Designing a minibinder against a DUF2958 domain-containing protein

The target is a DUF2958 domain-containing protein from Actinomycetota.

Target sequence: MQALMTEEIAKGLPALYAQDGADDPTVFVHYFSCVSGWDWWLTEYDPATGEAFGLVRGLAEEWGYFSIPEMEGLNRSKGFGAIERGERFSPAPASRIEGR

Starting binder: SEAERLFREGDERVARGEIADEVFAGLVSIANGYRMLLLSIDPGAPEYARLRDEYLDLIREYQPRAKLHRRLKREALEAQ

The predicted pose of the binder on its target:
Amino acid sequence: MQALMTEEIAKGLPALYAQDGADDPTVFVHYFSCVSGWDWWLTEYDPATGEAFGLVRGLAEEWGYFSIPEMEGLNRSKGFGAIERGERFSPAPASRIEGR
Amino acid sequence: SEAERLFREGDERVARGEIADEVFAGLVSIANGYRMLLLSIDPGAPEYARLRDEYLDLIREYQPRAKLHRRLKREALEAQ
């Protein structure tokens, strides 16, 4: 089953709060669920806890925190990759994504 | 609801100059729980519409509290 976070990816990510105050923070990782149409775009990450901050688009679109371990837990519970990490996603400014 | 109680408690603590980290962490955990539940159940299940509505109500109040909490945490880190 695909890992939603790896040490290699985590090394390149800003810490929590590091992009607070940025006019247009950079999104580094994209997660999605084809079944539900939900998307998560990660801008900040804490490797100690697995907590992330970013844009969440599902039933609403909001900036918020989400848990990579909990998302991996959902995949384990389902027995397949219900949530996937976009392997072709390249870092992009949030303005290219928000509201679109 | 518990989300509404946590929002009121968080606002009261901030107004008194208290750190709201534990209260806000509770709100984050509740929001995460709703997302995982909504992703795990059939949209046609009888409880889905209620959980969806509760989540949407939570999210309306979540955003301004997240913005405030992030500003307070950033200011605290800058003061170290």

All structures here are computer models, and every effect on binding is predicted from them rather than measured.

Trial 1. Q: What do L39->Y and K73->M do to the starting binder, our first parent? A: The modelled interaction gets much weaker, and both are dropped. L39, on binder helix 2, rests against target W38, W40 and L74. Tyrosine keeps these neighbours and adds hydrogen bonds to target S33 and the A82 backbone, but contacts elsewhere with target M71, L59 and Y65 are lost, perhaps because the ring shifts the binder. On helix 3, methionine touches target Y17 as lysine did. Neither substitution can be blamed alone.

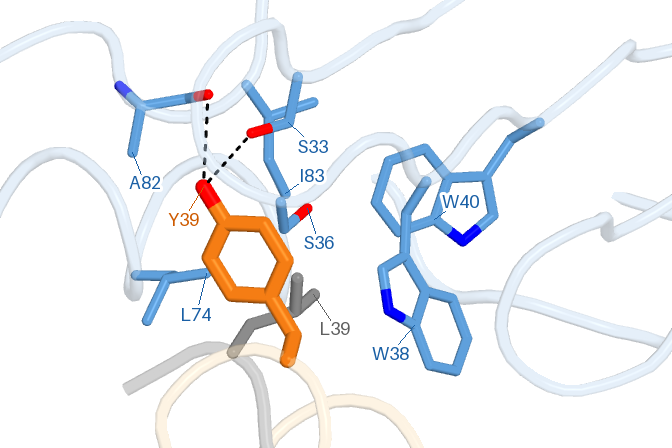
L39->Y near target S33, W38, W40 and L74, with the old side chain gray, the new one orange and target residues blue. These views use one predicted model apiece and draw its polar contacts as dashes; some don't hold up in repeat predictions, and the text doesn't count them.

Trial 2. Q: How does N32->W, on helix 2, fare? A: It is predicted to be harmful, so the parent stays. Asparagine only brushes the target, whereas tryptophan lies against target E70 and M71 and hydrogen-bonds to E70. Its bulk may disturb other contacts: binder M36 leaves target M71, and binder R70 loses its hydrogen bond to target Y65.

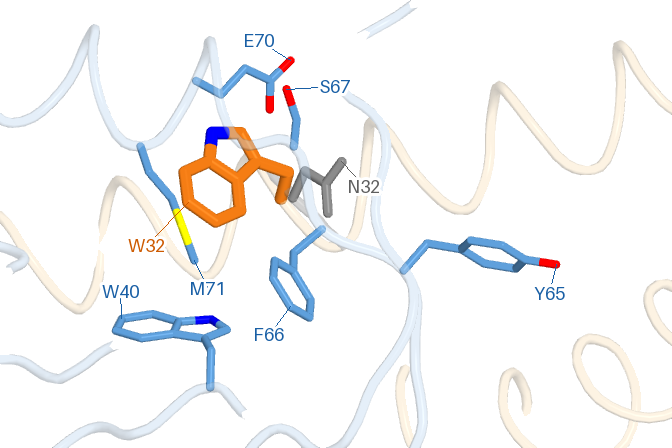
N32->W beside target Y65, E70 and M71.

Trial 3. Q: What about R35->W, on the same helix? A: The modelled interaction hardly changes, and arginine stays. R35 forms a salt bridge with target E62 and a hydrogen bond to the target's Y65 backbone. Tryptophan gives these up and packs against target W38, W40 and M71, so nonpolar contact may offset the polar losses.

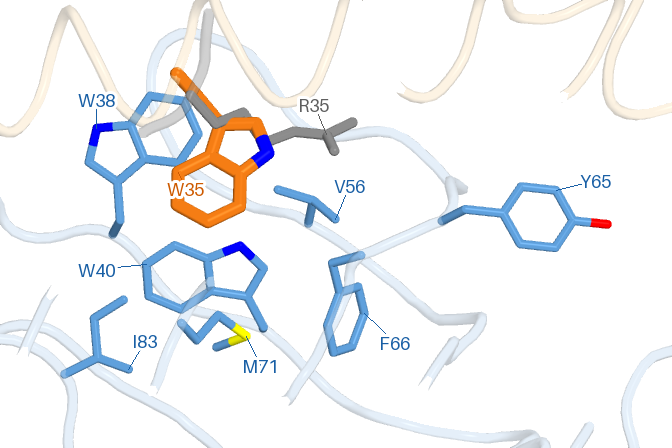
R35->W among target W38, W40, V56 and M71.

Trial 4. Q: What follows from A31->V, also on helix 2? A: The modelled interface improves, and V31 joins the parent. Neither residue makes a lasting contact with the target, so the contacts do not explain the gain.

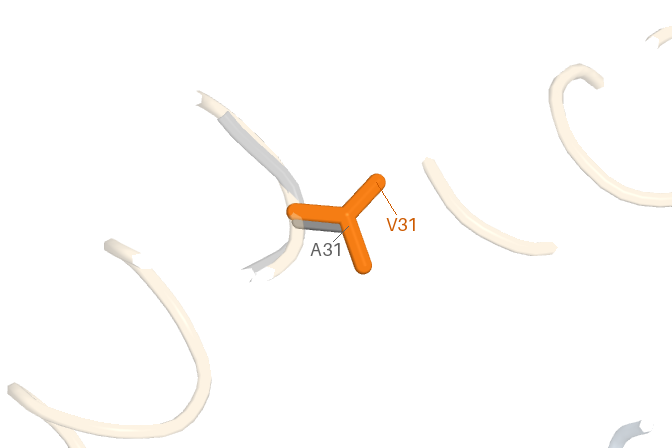
A31->V, with no target residue near enough to draw.

Trial 5. Q: What is the effect of N32->R? A: It is predicted to be harmless but no help, and is not kept. Where asparagine only grazes the surface, arginine forms salt bridges with target E51 and E70 and lies along Y65, F66 and S67. The cost of stripping water from these charges may cancel the benefit, and binder M36 again loses target M71.

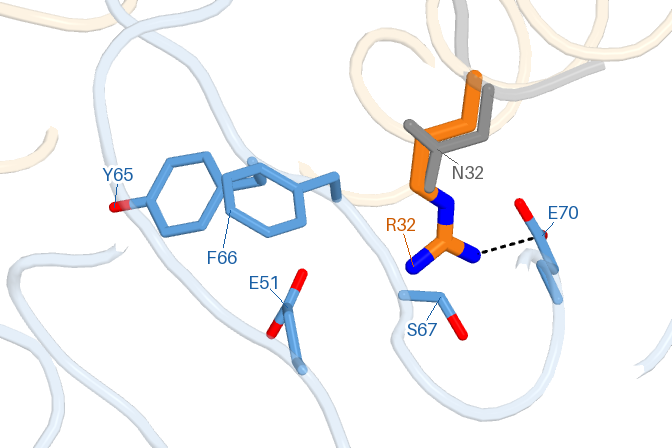
N32->R near target E51, Y65 and E70.

Trial 6. Q: How does A66->Q, on helix 3, turn out? A: The modelled interaction gets stronger, and the parent takes on Q66. Alanine has no stable partner, while glutamine reaches target Y65 and hydrogen-bonds to the backbone of target W63. A polar side chain may suit this stretch of target strand, though that need not mean this particular bond supplies the gain.

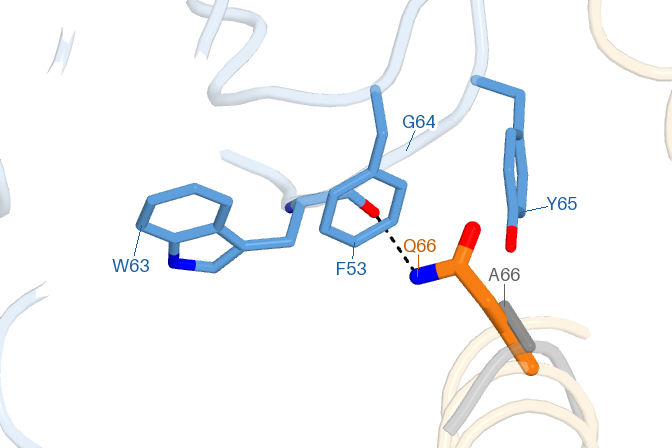
A66->Q beside target F53, W63 and Y65.

Trial 7. Q: What does A20->P do in a binder loop? A: The modelled interface deteriorates, so alanine remains. Neither residue engages the target, and the small contact shifts elsewhere offer no clear explanation. Proline restricts the backbone, which might not suit this loop.

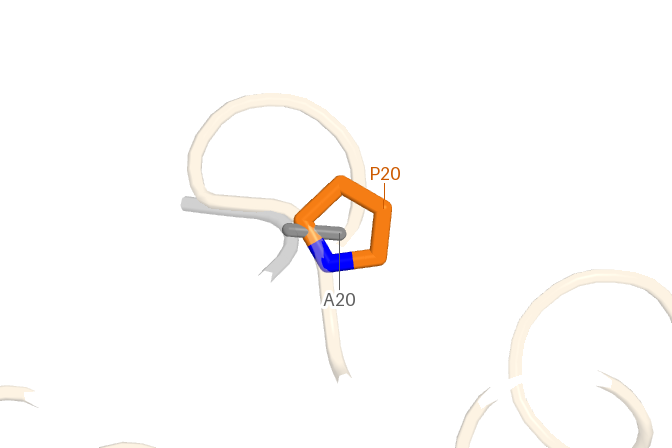
A20->P, with no target residue close enough to show.

Trial 8. Q: What happens with R52->A, on helix 3? A: The modelled interaction holds steady, and the parent is unchanged. Arginine leans on target L59, which alanine scarcely reaches. The contact seems dispensable, possibly because other binder residues also surround that leucine.

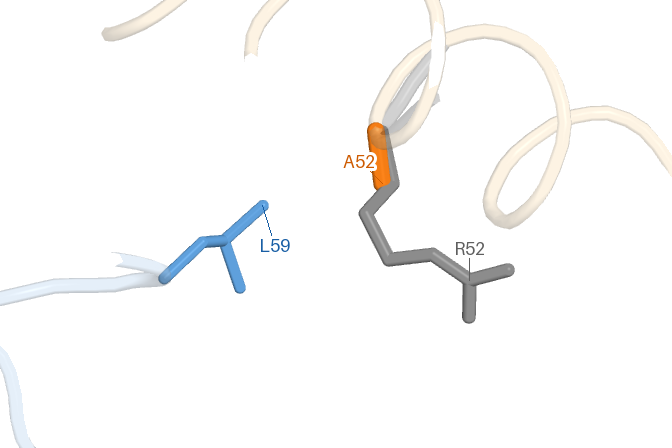
R52->A next to target L59.

Trial 9. Q: How do V23->P and Y62->L fare together? A: The pair is predicted to be helpful, and both enter the parent. Position 23, on helix 2, has no steady partner before or after. On helix 3, Y62 skims target Y65, while leucine makes no lasting contact. Elsewhere, binder M36 gains target L74, binder Q66 gains target F53, and binder R74 hydrogen-bonds to the target's D20 backbone. The binder may settle more snugly, but the credit cannot be divided.

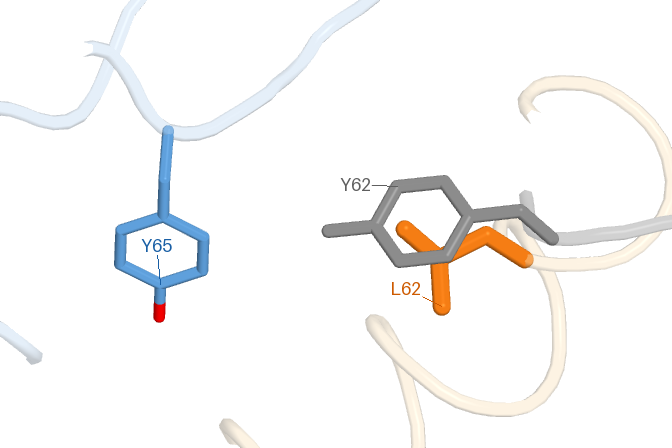
Y62->L next to target Y65.

Trial 10. Q: What comes of combining F24->T and R74->E? A: The modelled interface deteriorates sharply, and both are discarded. On helix 2, threonine loses the packing of F24 against target Y65. On helix 3, glutamate replaces a salt bridge and backbone hydrogen bond to target D20 with a nearby like charge. Lost aromatic packing and charge repulsion are both plausible causes, and this trial cannot separate them.

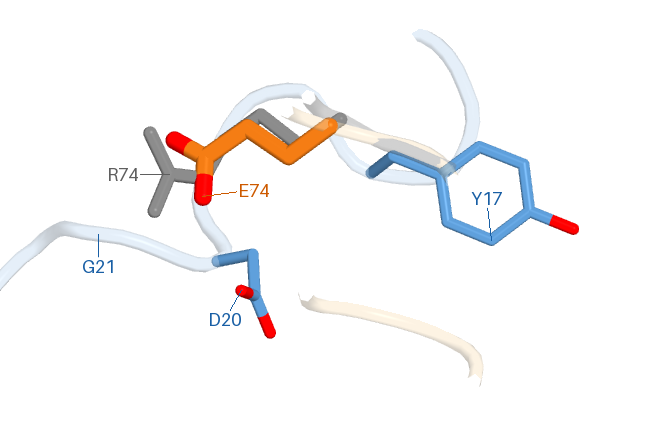
R74->E near target Y17, D20 and G21.

Trial 11. Q: What about R13->A, on helix 1? A: It is predicted to be harmless, but is not adopted. Neither side chain holds on to the target, which fits the lack of effect.

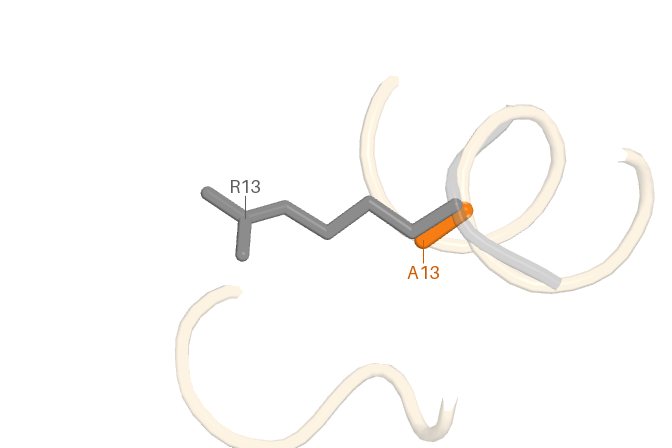
R13->A, with no target residue within drawing range.

Trial 12. Q: What do the loop substitutions I19->L and P43->E do? A: The modelled interaction stays about as strong, and neither is kept. Both positions lack steady target contacts before and after. Binder Q66 loses touch with target F53, at no evident cost.

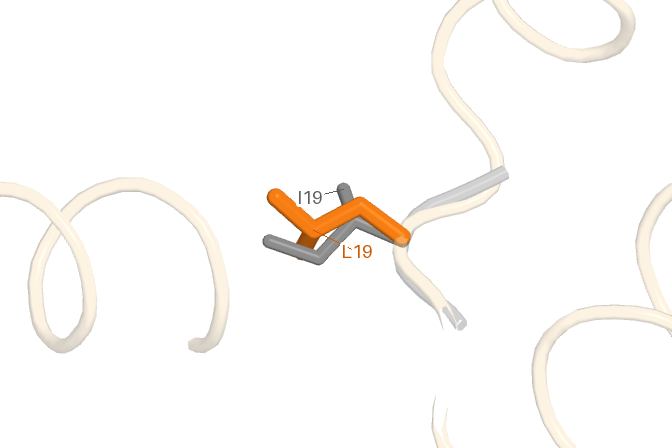
I19->L, with no target residue near enough to appear.

Trial 13. Q: How does R35->H turn out? A: The modelled interface is about as good as the parent's, so R35 remains. Histidine preserves the packing against target W38 and V56 but loses the E62 salt bridge and the Y65 backbone bond. Meanwhile, binder N32 gains a hydrogen bond to target E51, which may compensate. Arginine, tryptophan and histidine all touch target W38, suggesting that covering this ring matters more than charge.

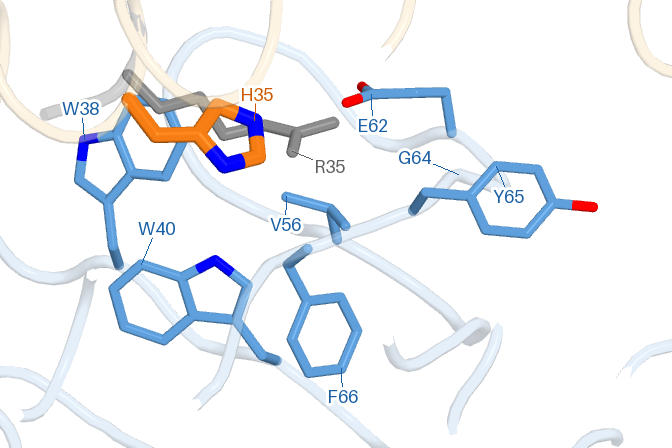
R35->H among target W38, V56, E62 and Y65.

Trial 14. Q: What is the result of Q63->T, on helix 3? A: It is predicted to be neutral, and the parent stands. The shorter threonine loses glutamine's hydrogen bond to the backbone of target W63. That bond seems to add little, perhaps because water can take its place.

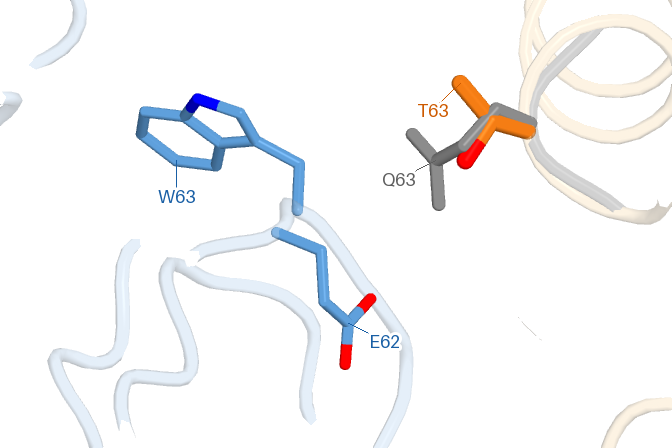
Q63->T beside target E62 and W63.

Trial 15. Q: And Q66->S, a turn further along? A: The modelled interaction is much the same, and Q66 stays. Serine only just reaches target F53 and Y65, and the hydrogen bonds from binder positions 63 and 66 to target W63 disappear. Glutamine's contacts therefore look unnecessary in this parent and do not fully explain its earlier advantage over alanine.

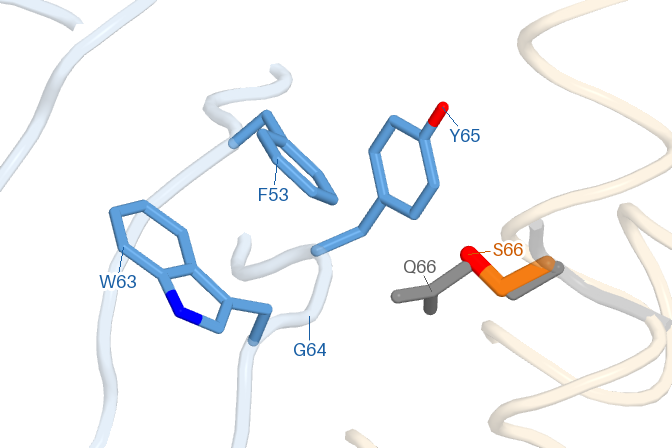
Q66->S near target F53, W63 and Y65.

Trial 16. Q: What does Y48->F do on helix 3? A: The modelled interface neither improves nor deteriorates appreciably, so tyrosine is retained. Without the hydroxyl, the ring goes from grazing target L59 to packing against it. Extra contact with this leucine apparently adds little.

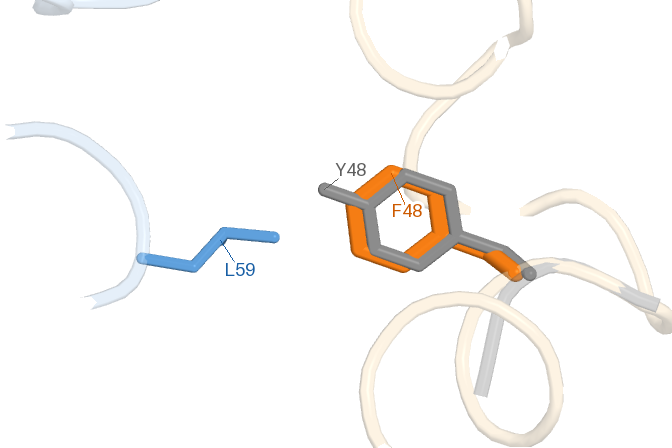
Y48->F beside target L59.

Trial 17. Q: How does R52->K fare? A: It is predicted to be harmless, and the parent keeps arginine. Lysine, also long and positively charged, rests on target L59 as arginine does. Since alanine is tolerated too, neither length nor charge seems important here.

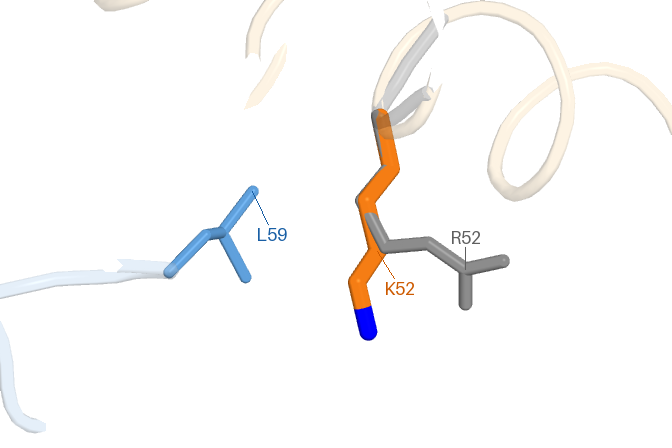
R52->K alongside target L59.

The best design is the parent from trial 9, carrying V23->P, A31->V, Y62->L and A66->Q. Its modelled interaction is much stronger than the starting binder's, and its interface is predicted with confidence.

Final binder: SEAERLFREGDERVARGEIADEPFAGLVSIVNGYRMLLLSIDPGAPEYARLRDEYLDLIRELQPRQKLHRRLKREALEAQ

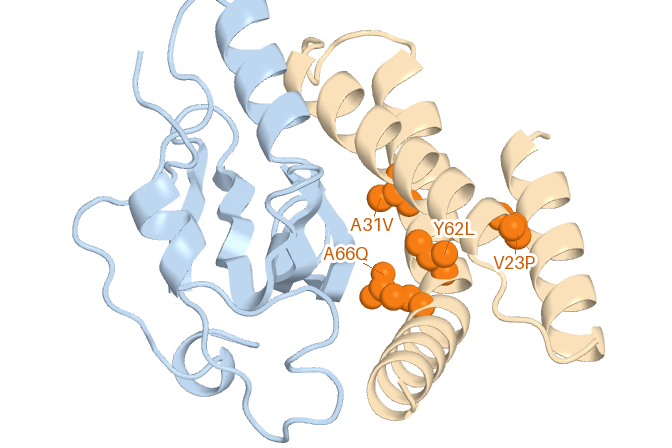
The final complex, with the target pale blue, the binder pale orange and side chains that differ from the start as orange spheres.

What does this target want from a binder? The predictions favor nonpolar packing from helices 2 and 3, flanked by positive charge. Binder F24 and V28 cover target Y65, while binder M36 and L39 meet the patch formed by target W38, W40, M71 and L74. Binder L38, Y55 and L56 surround target L59. Binder R70 forms salt bridges with target D20 and E44, and binder R74 also pairs with D20. These roles are read from the models, since none of these positions is tested alone.

Binder position 35 accepts arginine or an aromatic ring against target W38, position 66 does well with polar glutamine or serine, and positions 48, 52 and 63 tolerate the substitutions tried. The predictions also favor binder V31 and the pairing of P23 with L62, although none steadily touches the target.

On the binder, they disfavor tryptophan at 32, proline at 20 and, most strongly, the pairs L39->Y with K73->M and F24->T with R74->E. The cautious reading is to keep leucine at 39, lysine at 73, an aromatic ring at 24 and a positive charge facing target D20. Adding contacts does not by itself strengthen predicted binding.